Target, a DNA-binding helix-turn-helix protein from Phascolarctobacterium (possibly one domain of it): MFAEKYRSIGLNILYYRRLKGLSQEALSIKAGLTRSYISKIERGAARCGLEVFFLIAQALEVDPAELISDLPPGTESAQK

Starting antibody Fv: VH: QVQLQQSGTELKKPGASVKISCKATGYTSTRYFTEWIKQRPGHGLEWIGEIAPYGGNTNYNENFKGKATFTANTSSNTVYMQLSSLTSEDSAVYYCARDSGLTDELYWGQGTLVTVSA VL: DIVMTQSQKFMSTSVGDRVSVTCKASQNVDEMLAWYQEKPGQSPKTLIYSANKRASGVPDRFTGSASGTDFTLTITNVQSEDLAEYFCQQHDSLPYTFGGGTKLEIK

Co-folded model of the target and the binder:
């Protein structure tokens, strides 16, 4: 079961979408997906395949590696 | 749990500037946003904008572009908002609020009262 | 900008009652809706995030729900400490606008 990994991917997508100033609708249009599907992916409620994953990375204009990072909160920051 | 501590009350004259700090403590990820909110009686809550300290990006409400500027010091877990060219319209309580990077739950600072009077 | 409308600015209720605070978005914001409680003399506190998820430490008598662009904060078994102003905020589209607030009085 990979529930926590998909939750992390969803959080990273949300982070970069928000960083780019995009609504869920704007991202869905850029990625060729529905806004409902983007919403579910961000919440970890839908588990996208690789094609959808790369479409999202492309639409966000970010390195796909940034979206699959599942770094623990605060492990690499001065906050420790 | 994230806790936010804001700097204290500011009394300023028109034309001056003010810089409000918002220091975070508690466990958090590096992928978070800090938002700034203005509260005046009769005007409700106004979203000023946000900063992603580790992403290096800011998003400003158009109504506050030129008025508010956000900066951050990630070493001290502190974000700042500077308000320039103060007028009586800037008299308000200002809040910082931020997520943990793990959920969309916002944690609020205690607020900073800024009073601008001649 | 997305307009968040809380049509009732004031509500009055009694201890033990059930009350619903409403918030309407001018366009679809999906689940990107939060509810905040601001008690007299205190800073705002998050009650609900993602439309229906309770924040840490919030009693289960506070419930968030949504139907399309209509969002509801329901408080059951109202307590005297629920005297506060309640605000909604959307995080779907910049700028992340707030509703105008609803002041709840408890008799």
């Amino acid at each position: 079961m990979f529930a926590e990994k998909y939750r992390s991917i969803g959080l990273n997508i949300l982070y970069y979408r928000r960083l780019k100033g995009l609504s869920q609708e704007a991202l869905s249009i850029k990625a060729g997906l529905t806004r409902s599907y983007i919403s579910k992916i961000e919440r970890g409620a839908a588990r996208c395949g690789l094609e959808v994953f790369f479409l999202i990375a492309q639409a966000l204009e970010v390195d796909p590696a940034e979206l699959i990072s599942d770094l623990p909160p605060g492990t690499e920051s001065a906050q420790k | 749990q994230v806790q936010l501590q804001q700097s204290g009350t500011e009394l300023k004259k028109p034309g001056a500037s003010v810089k409000i700090s918002c220091k975070a403590t508690g466990y958090t990820s590096t992928r978070y946003f800090t938002e700034w909110i203005k509260q005046r009686p009769g005007h409700g809550l106004e979203w000023i904008g946000e900063i992603a300290p580790y992403g290096g990006n800011t998003n400003y409400n158009e109504n506050f572009k030129g008025k508010a500027t956000f900066t951050a010091n990630t070493s001290s877990n502190t974000v700042y908002m500077q308000l320039s060219s103060l007028t009586s319209e800037d008299s308000a309580v200002y809040y910082c609020a931020r997520d943990s990077g793990l959920t969309d739950e916002l944690y609020w600072g205690q607020g900073t009262l800024v009073t601008v009077s001649a | 900008d997305i307009v968040m409308t809380q049509s009732q600015k004031f509500m009055s209720t009694s201890v033990g009652d059930r009350v619903s605070v409403t918030c309407k978005a001018s366009q679809n914001v999906d689940e990107m809706l939060a509810w905040y409680q601001e008690k007299p003399g205190q800073s705002p506190k998050t009650l609900i995030y993602s439309a229906n998820k309770r924040a840490s430490g919030v009693p289960d008598r506070f419930t968030g729900s949504a139907s399309g662009t209509d969002f509801t904060l329901t408080i059951t078994n109202v307590q005297s400490e629920d005297l506060a102003e309640y605000f909604c905020q959307q995080h779907d589209s910049l700028p992340y606008t707030f509703g105008g607030g609803t002041k709840l009085e408890i008799k």

The site combines helical target residues, including Tyr15, Arg18, Leu19, Arg35, Arg43 and Glu66, with loop residues such as Gly21 and Pro73. VH covers the region around Tyr15 and Arg18, while VL brings acidic side chains to Arg35 and Arg43. Numbering is sequential along each chain, and residues without a VH or VL label are the target's.

All structures and outcomes here are computed predictions, with no experiment to confirm them. Each candidate is compared with the template, the best design so far, which is initially the starting Fv.

The candidate VH Arg31Tyr scores far below the template. In CDR-H1, the arginine hydrogen-bonds to Asn12, Tyr16 and the Glu66 backbone, lies against Tyr15 and Tyr16, and forms a salt bridge with Glu66. With tyrosine, no reliable complex is predicted. The ring probably cannot replace a charged group that donates hydrogen bonds in several directions.

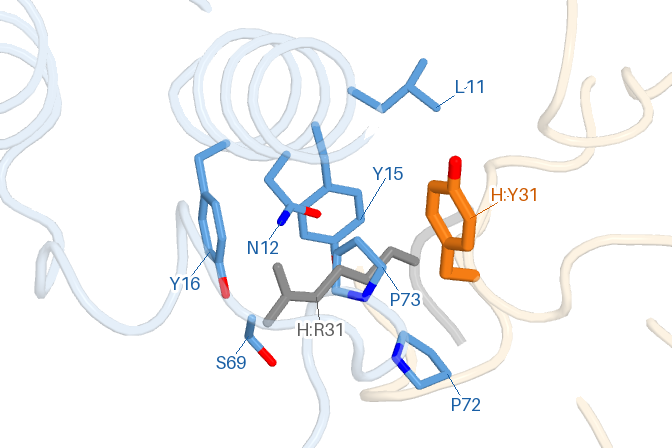
VH Arg31Tyr near Asn12, Tyr15 and Tyr16, with the old side chain gray, the new one orange and target residues blue. Throughout, dashed lines are the polar contacts of just the one model drawn; the text goes by what most predictions agree on, which may be fewer bonds.

VL Asp92Asn scores level with the template. The CDR-L3 salt bridge to Arg35 disappears, as does the backbone hydrogen bond from VL Asn28 to that arginine, and the new amide only grazes Arg17 and the stretch from Leu22 to Gln24. The bridge seems dispensable here, perhaps because VL Asp30 also pairs with Arg35.

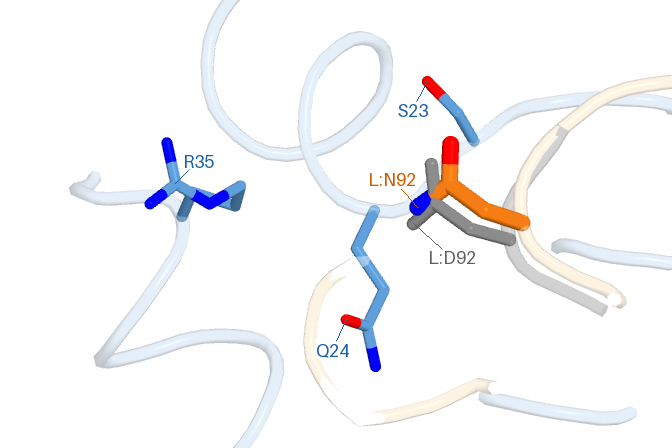
VL Asp92Asn beside Ser23, Gln24 and Arg35.

VH Leu102Phe makes no appreciable difference. This CDR-H3 position hydrogen-bonds to Arg7 through its backbone, which either residue can do, and the ring finds no new contact.

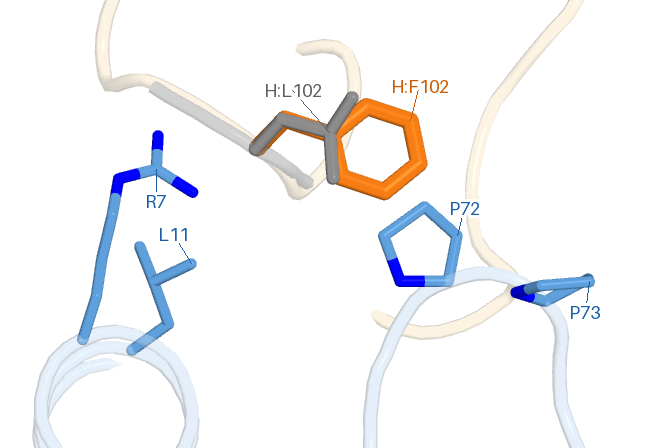
VH Leu102Phe with Arg7 and Leu11.

Combining VH Arg31Asn/Asp99Glu with VL Tyr96Glu drops the candidate far below the template. Asparagine is too short and lacks the charge to reproduce the arginine's network. The other replacements alter the surroundings of Arg18, which VH Asp99 skims and the VL Tyr96 ring rests against. No dependable structure emerges, and the blame cannot be divided.

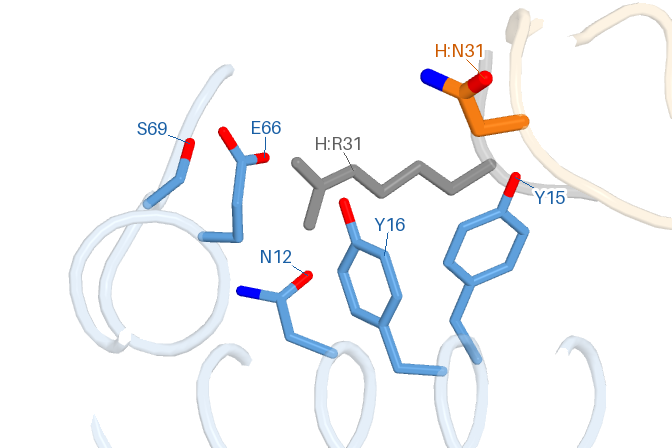
VH Arg31Asn, laid onto the template's pose, near Asn12, Tyr15, Tyr16 and Glu66.

VH Arg31Tyr/Glu50Tyr with VL Asn28Gln also scores far below, with its placement uncertain. VH Glu50 in CDR-H2 gives up the charge that pairs with Arg18, and VL Asn28 in CDR-L1, which contacts Arg35, is lengthened. Since VH Arg31Tyr causes a large drop alone, little can be learned about its companions.

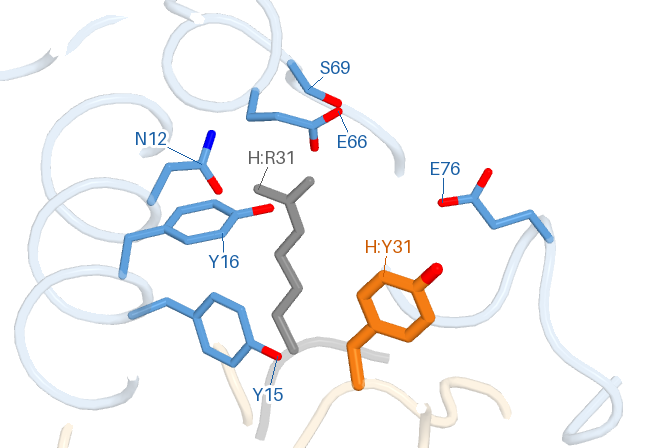
VH Arg31Tyr, superposed on the template's pose, among Asn12, Tyr15, Tyr16 and Glu66.

With VH Tyr27Lys/Phe33Leu/Ala52Gly, the candidate lands below the template. The lysine loses the tyrosine's packing and hydrogen bond at Pro73. Leucine still meets Tyr15, Arg18 and Leu19 as the phenylalanine does, while glycine gives up a faint touch on Tyr15. The Fv shifts, gaining VH contacts from Ser69 to Pro72 but losing the VH Gly55 hydrogen bond to Tyr15 and VL Tyr96 packing on Arg18. A looser fit at the helix may account for the decline.

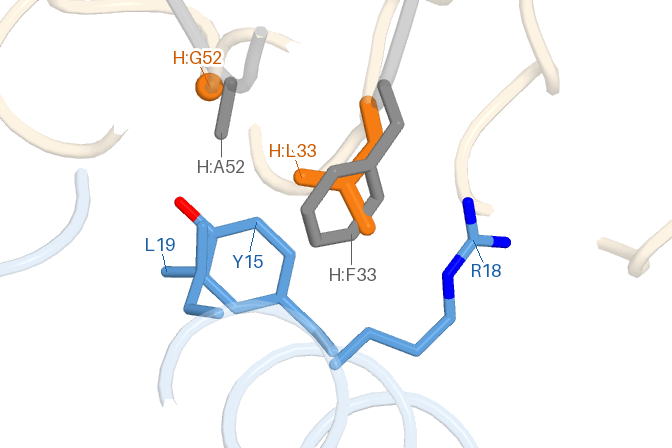
VH Phe33Leu/Ala52Gly facing Tyr15, Arg18 and Leu19.

VH Gly55Trp with VL Asn28Glu/Val29Asp comes out even with the template. In CDR-H2, tryptophan trades glycine's backbone hydrogen bond to Tyr15 for packing against Tyr15, Tyr16 and Leu19. Neither new acid holds on to the target, although the residues they replace both reach Arg35. The Fv moves, adding some contacts but losing the hydrogen bonds to Arg7 and Ser39. Gains and losses may cancel.

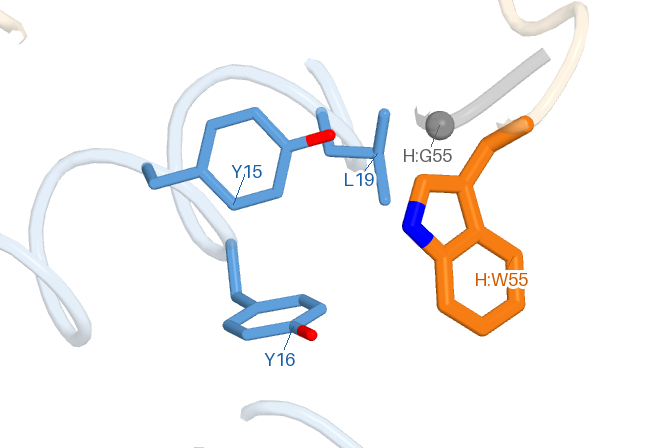
VH Gly55Trp against Tyr15, Tyr16 and Leu19.

On its own, VH Ser29Ile scores far below the template. The small CDR-H1 serine sits against Pro73, whereas the isoleucine candidate has no trustworthy bound arrangement. A branched side chain may crowd the proline or distort the antibody loop.

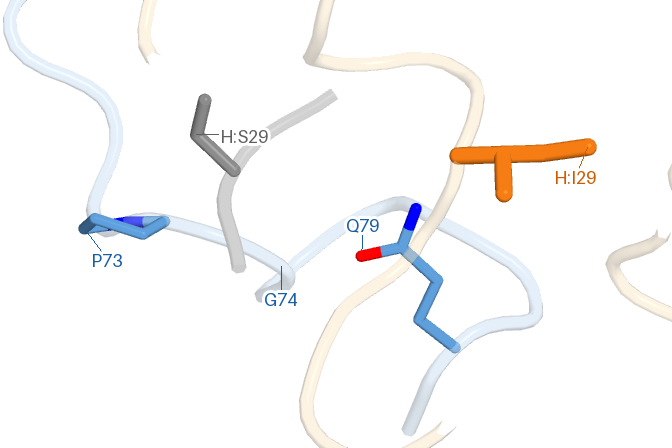
VH Ser29Ile, placed on the template's pose, near Pro73 and Gly74.

VH Tyr32Phe neither gains nor loses ground. Both CDR-H1 rings just brush Tyr15, so the hydroxyl appears to add little.

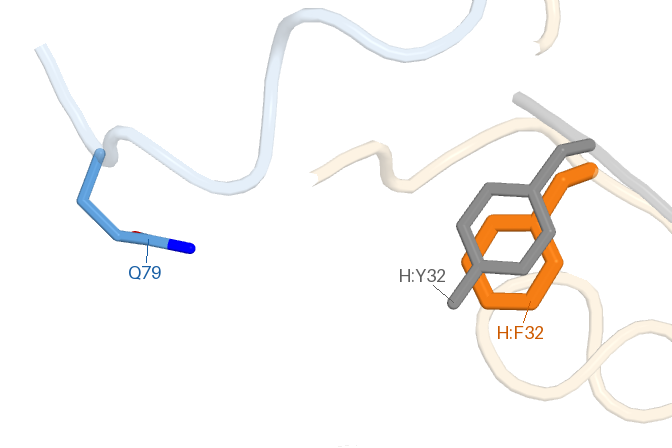
VH Tyr32Phe with Gln79.

VH Phe33Asp/Tyr54His/Leu102Gln falls far below the template and yields no credible complex. VH Tyr54 only skims Tyr15, and VH Leu102 bonds through its backbone. The likeliest culprit is therefore the aspartate, which puts a short, charged group where a ring covers Tyr15, Arg18 and Leu19, though it is not tested alone.

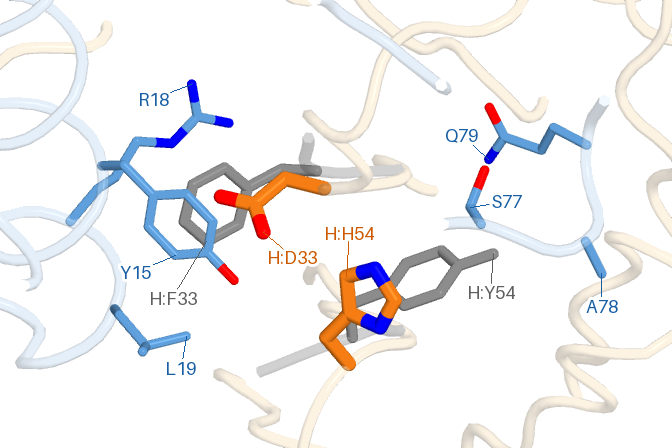
VH Phe33Asp/Tyr54His, overlaid on the template's pose, with Tyr15, Arg18, Leu19 and Gln79.

For VH Phe33His with VL Val29Phe/Asp92Tyr, the result is again far below, and the predicted docking is unreliable. Histidine keeps a ring over the Tyr15 and Leu19 patch but makes it more polar. The VL replacements add bulk near Arg35 and remove a salt bridge to it. Either polarity or crowding could be responsible.

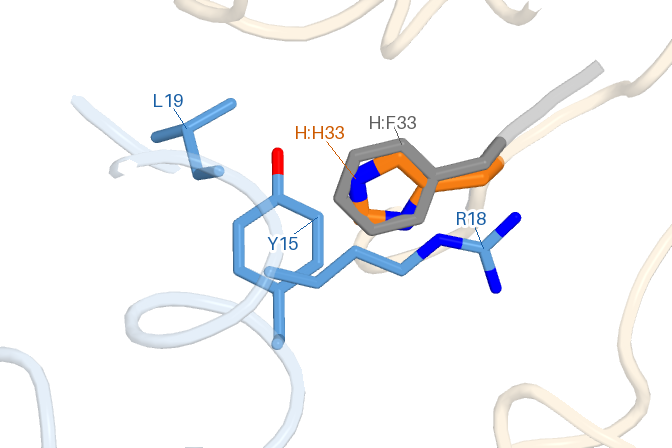
VH Phe33His by Tyr15, Arg18 and Leu19.

VH Ser29Gly/Tyr54Gly/Leu102Ile scores far below the template, with no settled orientation. The glycines remove side chains next to Pro73 and Tyr15 and may loosen their loops, while isoleucine adds a branch beside the backbone that bonds to Arg7. If VH position 29 contributes, it needs more than smallness.

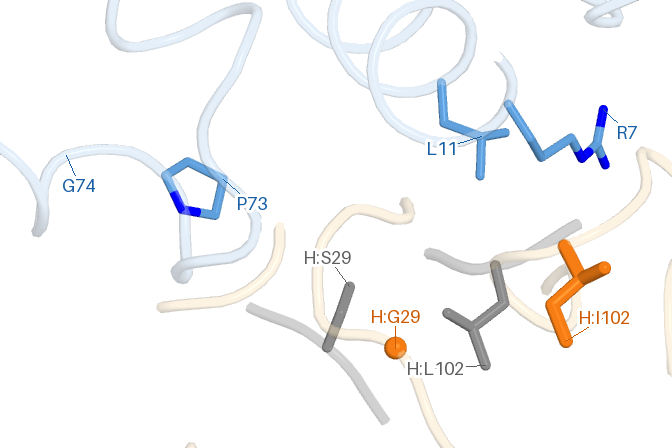
VH Ser29Gly/Leu102Ile with Arg7, Leu11, Pro73 and Gly74.

VH Ser29Met/Tyr32Met with VL Tyr96Phe ends up far below as well. The serine at Pro73 becomes a long side chain, the ring near Tyr15 is removed, and the ring on Arg18 loses its hydroxyl. Without a reliable complex the cause stays open, although every replacement of VH Ser29 accompanies a large drop.

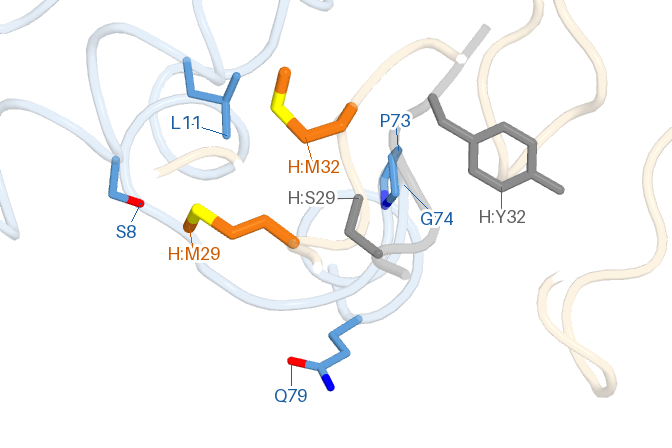
VH Ser29Met/Tyr32Met with Leu11, Pro73 and Gly74.

VH Tyr27Asn scores above the template. The CDR-H1 tyrosine lies on Pro73 and hydrogen-bonds to its backbone, while asparagine makes no lasting contact, so the contacts do not explain the gain. It does suggest that losing this ring is not, by itself, what lowers the candidate containing VH Tyr27Lys. The replacement is carried forward into a new template.

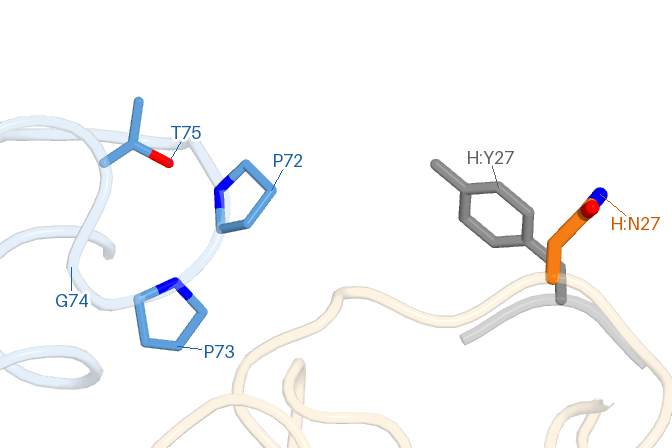
VH Tyr27Asn near Pro72, Pro73, Gly74 and Thr75.

Adding VH Gly55Val with VL Asp30Gly/Met32Leu lifts the candidate far above that template. Valine exchanges the backbone hydrogen bond to Tyr15 for nonpolar packing against Tyr15, Leu19 and Pro73. In CDR-L1, glycine surrenders the salt bridge and packing at Arg35, while leucine settles against Gln24, which the template's methionine only grazes. VL Asp92 also gains packing on Ser23 and a hydrogen bond to the Gln24 backbone. A closer fit on both chains plausibly outweighs the lost bonds, but no single replacement can take the credit. All three are kept.

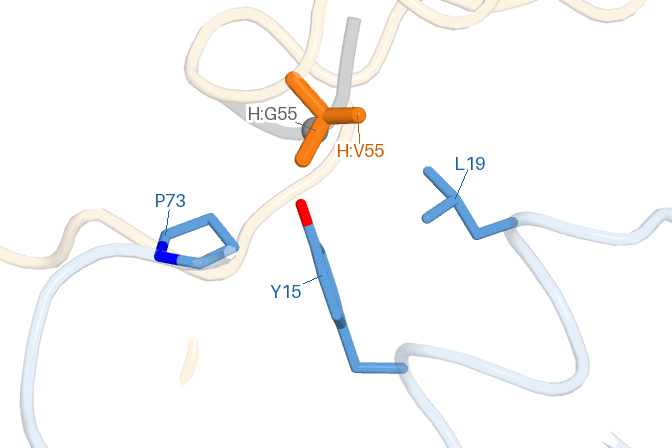
VH Gly55Val among Tyr15, Leu19 and Pro73.

The best design thus carries VH Tyr27Asn/Gly55Val and VL Asp30Gly/Met32Leu. It scores far above the starting Fv, and its interface is predicted with confidence.

Final design: VH: QVQLQQSGTELKKPGASVKISCKATGNTSTRYFTEWIKQRPGHGLEWIGEIAPYVGNTNYNENFKGKATFTANTSSNTVYMQLSSLTSEDSAVYYCARDSGLTDELYWGQGTLVTVSA VL: DIVMTQSQKFMSTSVGDRVSVTCKASQNVGELLAWYQEKPGQSPKTLIYSANKRASGVPDRFTGSASGTDFTLTITNVQSEDLAEYFCQQHDSLPYTFGGGTKLEIK

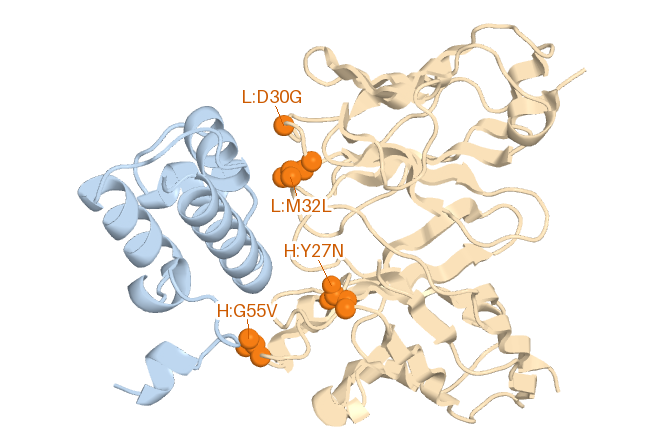
The whole final complex, with the target pale blue, the binder pale orange and side chains that differ from the start as orange spheres.

For this target, the predictions favor arginine at VH 31 to reach Asn12 and Glu66, and serine at VH 29 near Pro73. They favor nonpolar cover for Tyr15 and Leu19, supplied by VH Phe33 and Val55, and asparagine over tyrosine at VH 27. The best design also keeps acids opposite the target's arginines: VH Glu35 and Glu50 at Arg18, where VL Tyr96 packs too, VL Glu31 at Arg43, and VL Asp92 at Arg35. VL Leu32 fits against Gln24.

Not every salt bridge appears necessary, since either acid at Arg35 can go in a candidate that retains the other. Phenylalanine is tolerated at VH 32 and 102 without benefit. The changes to avoid are replacing VH Arg31 or Ser29 and, on the weaker evidence of combined replacements, putting a polar side chain at VH 33.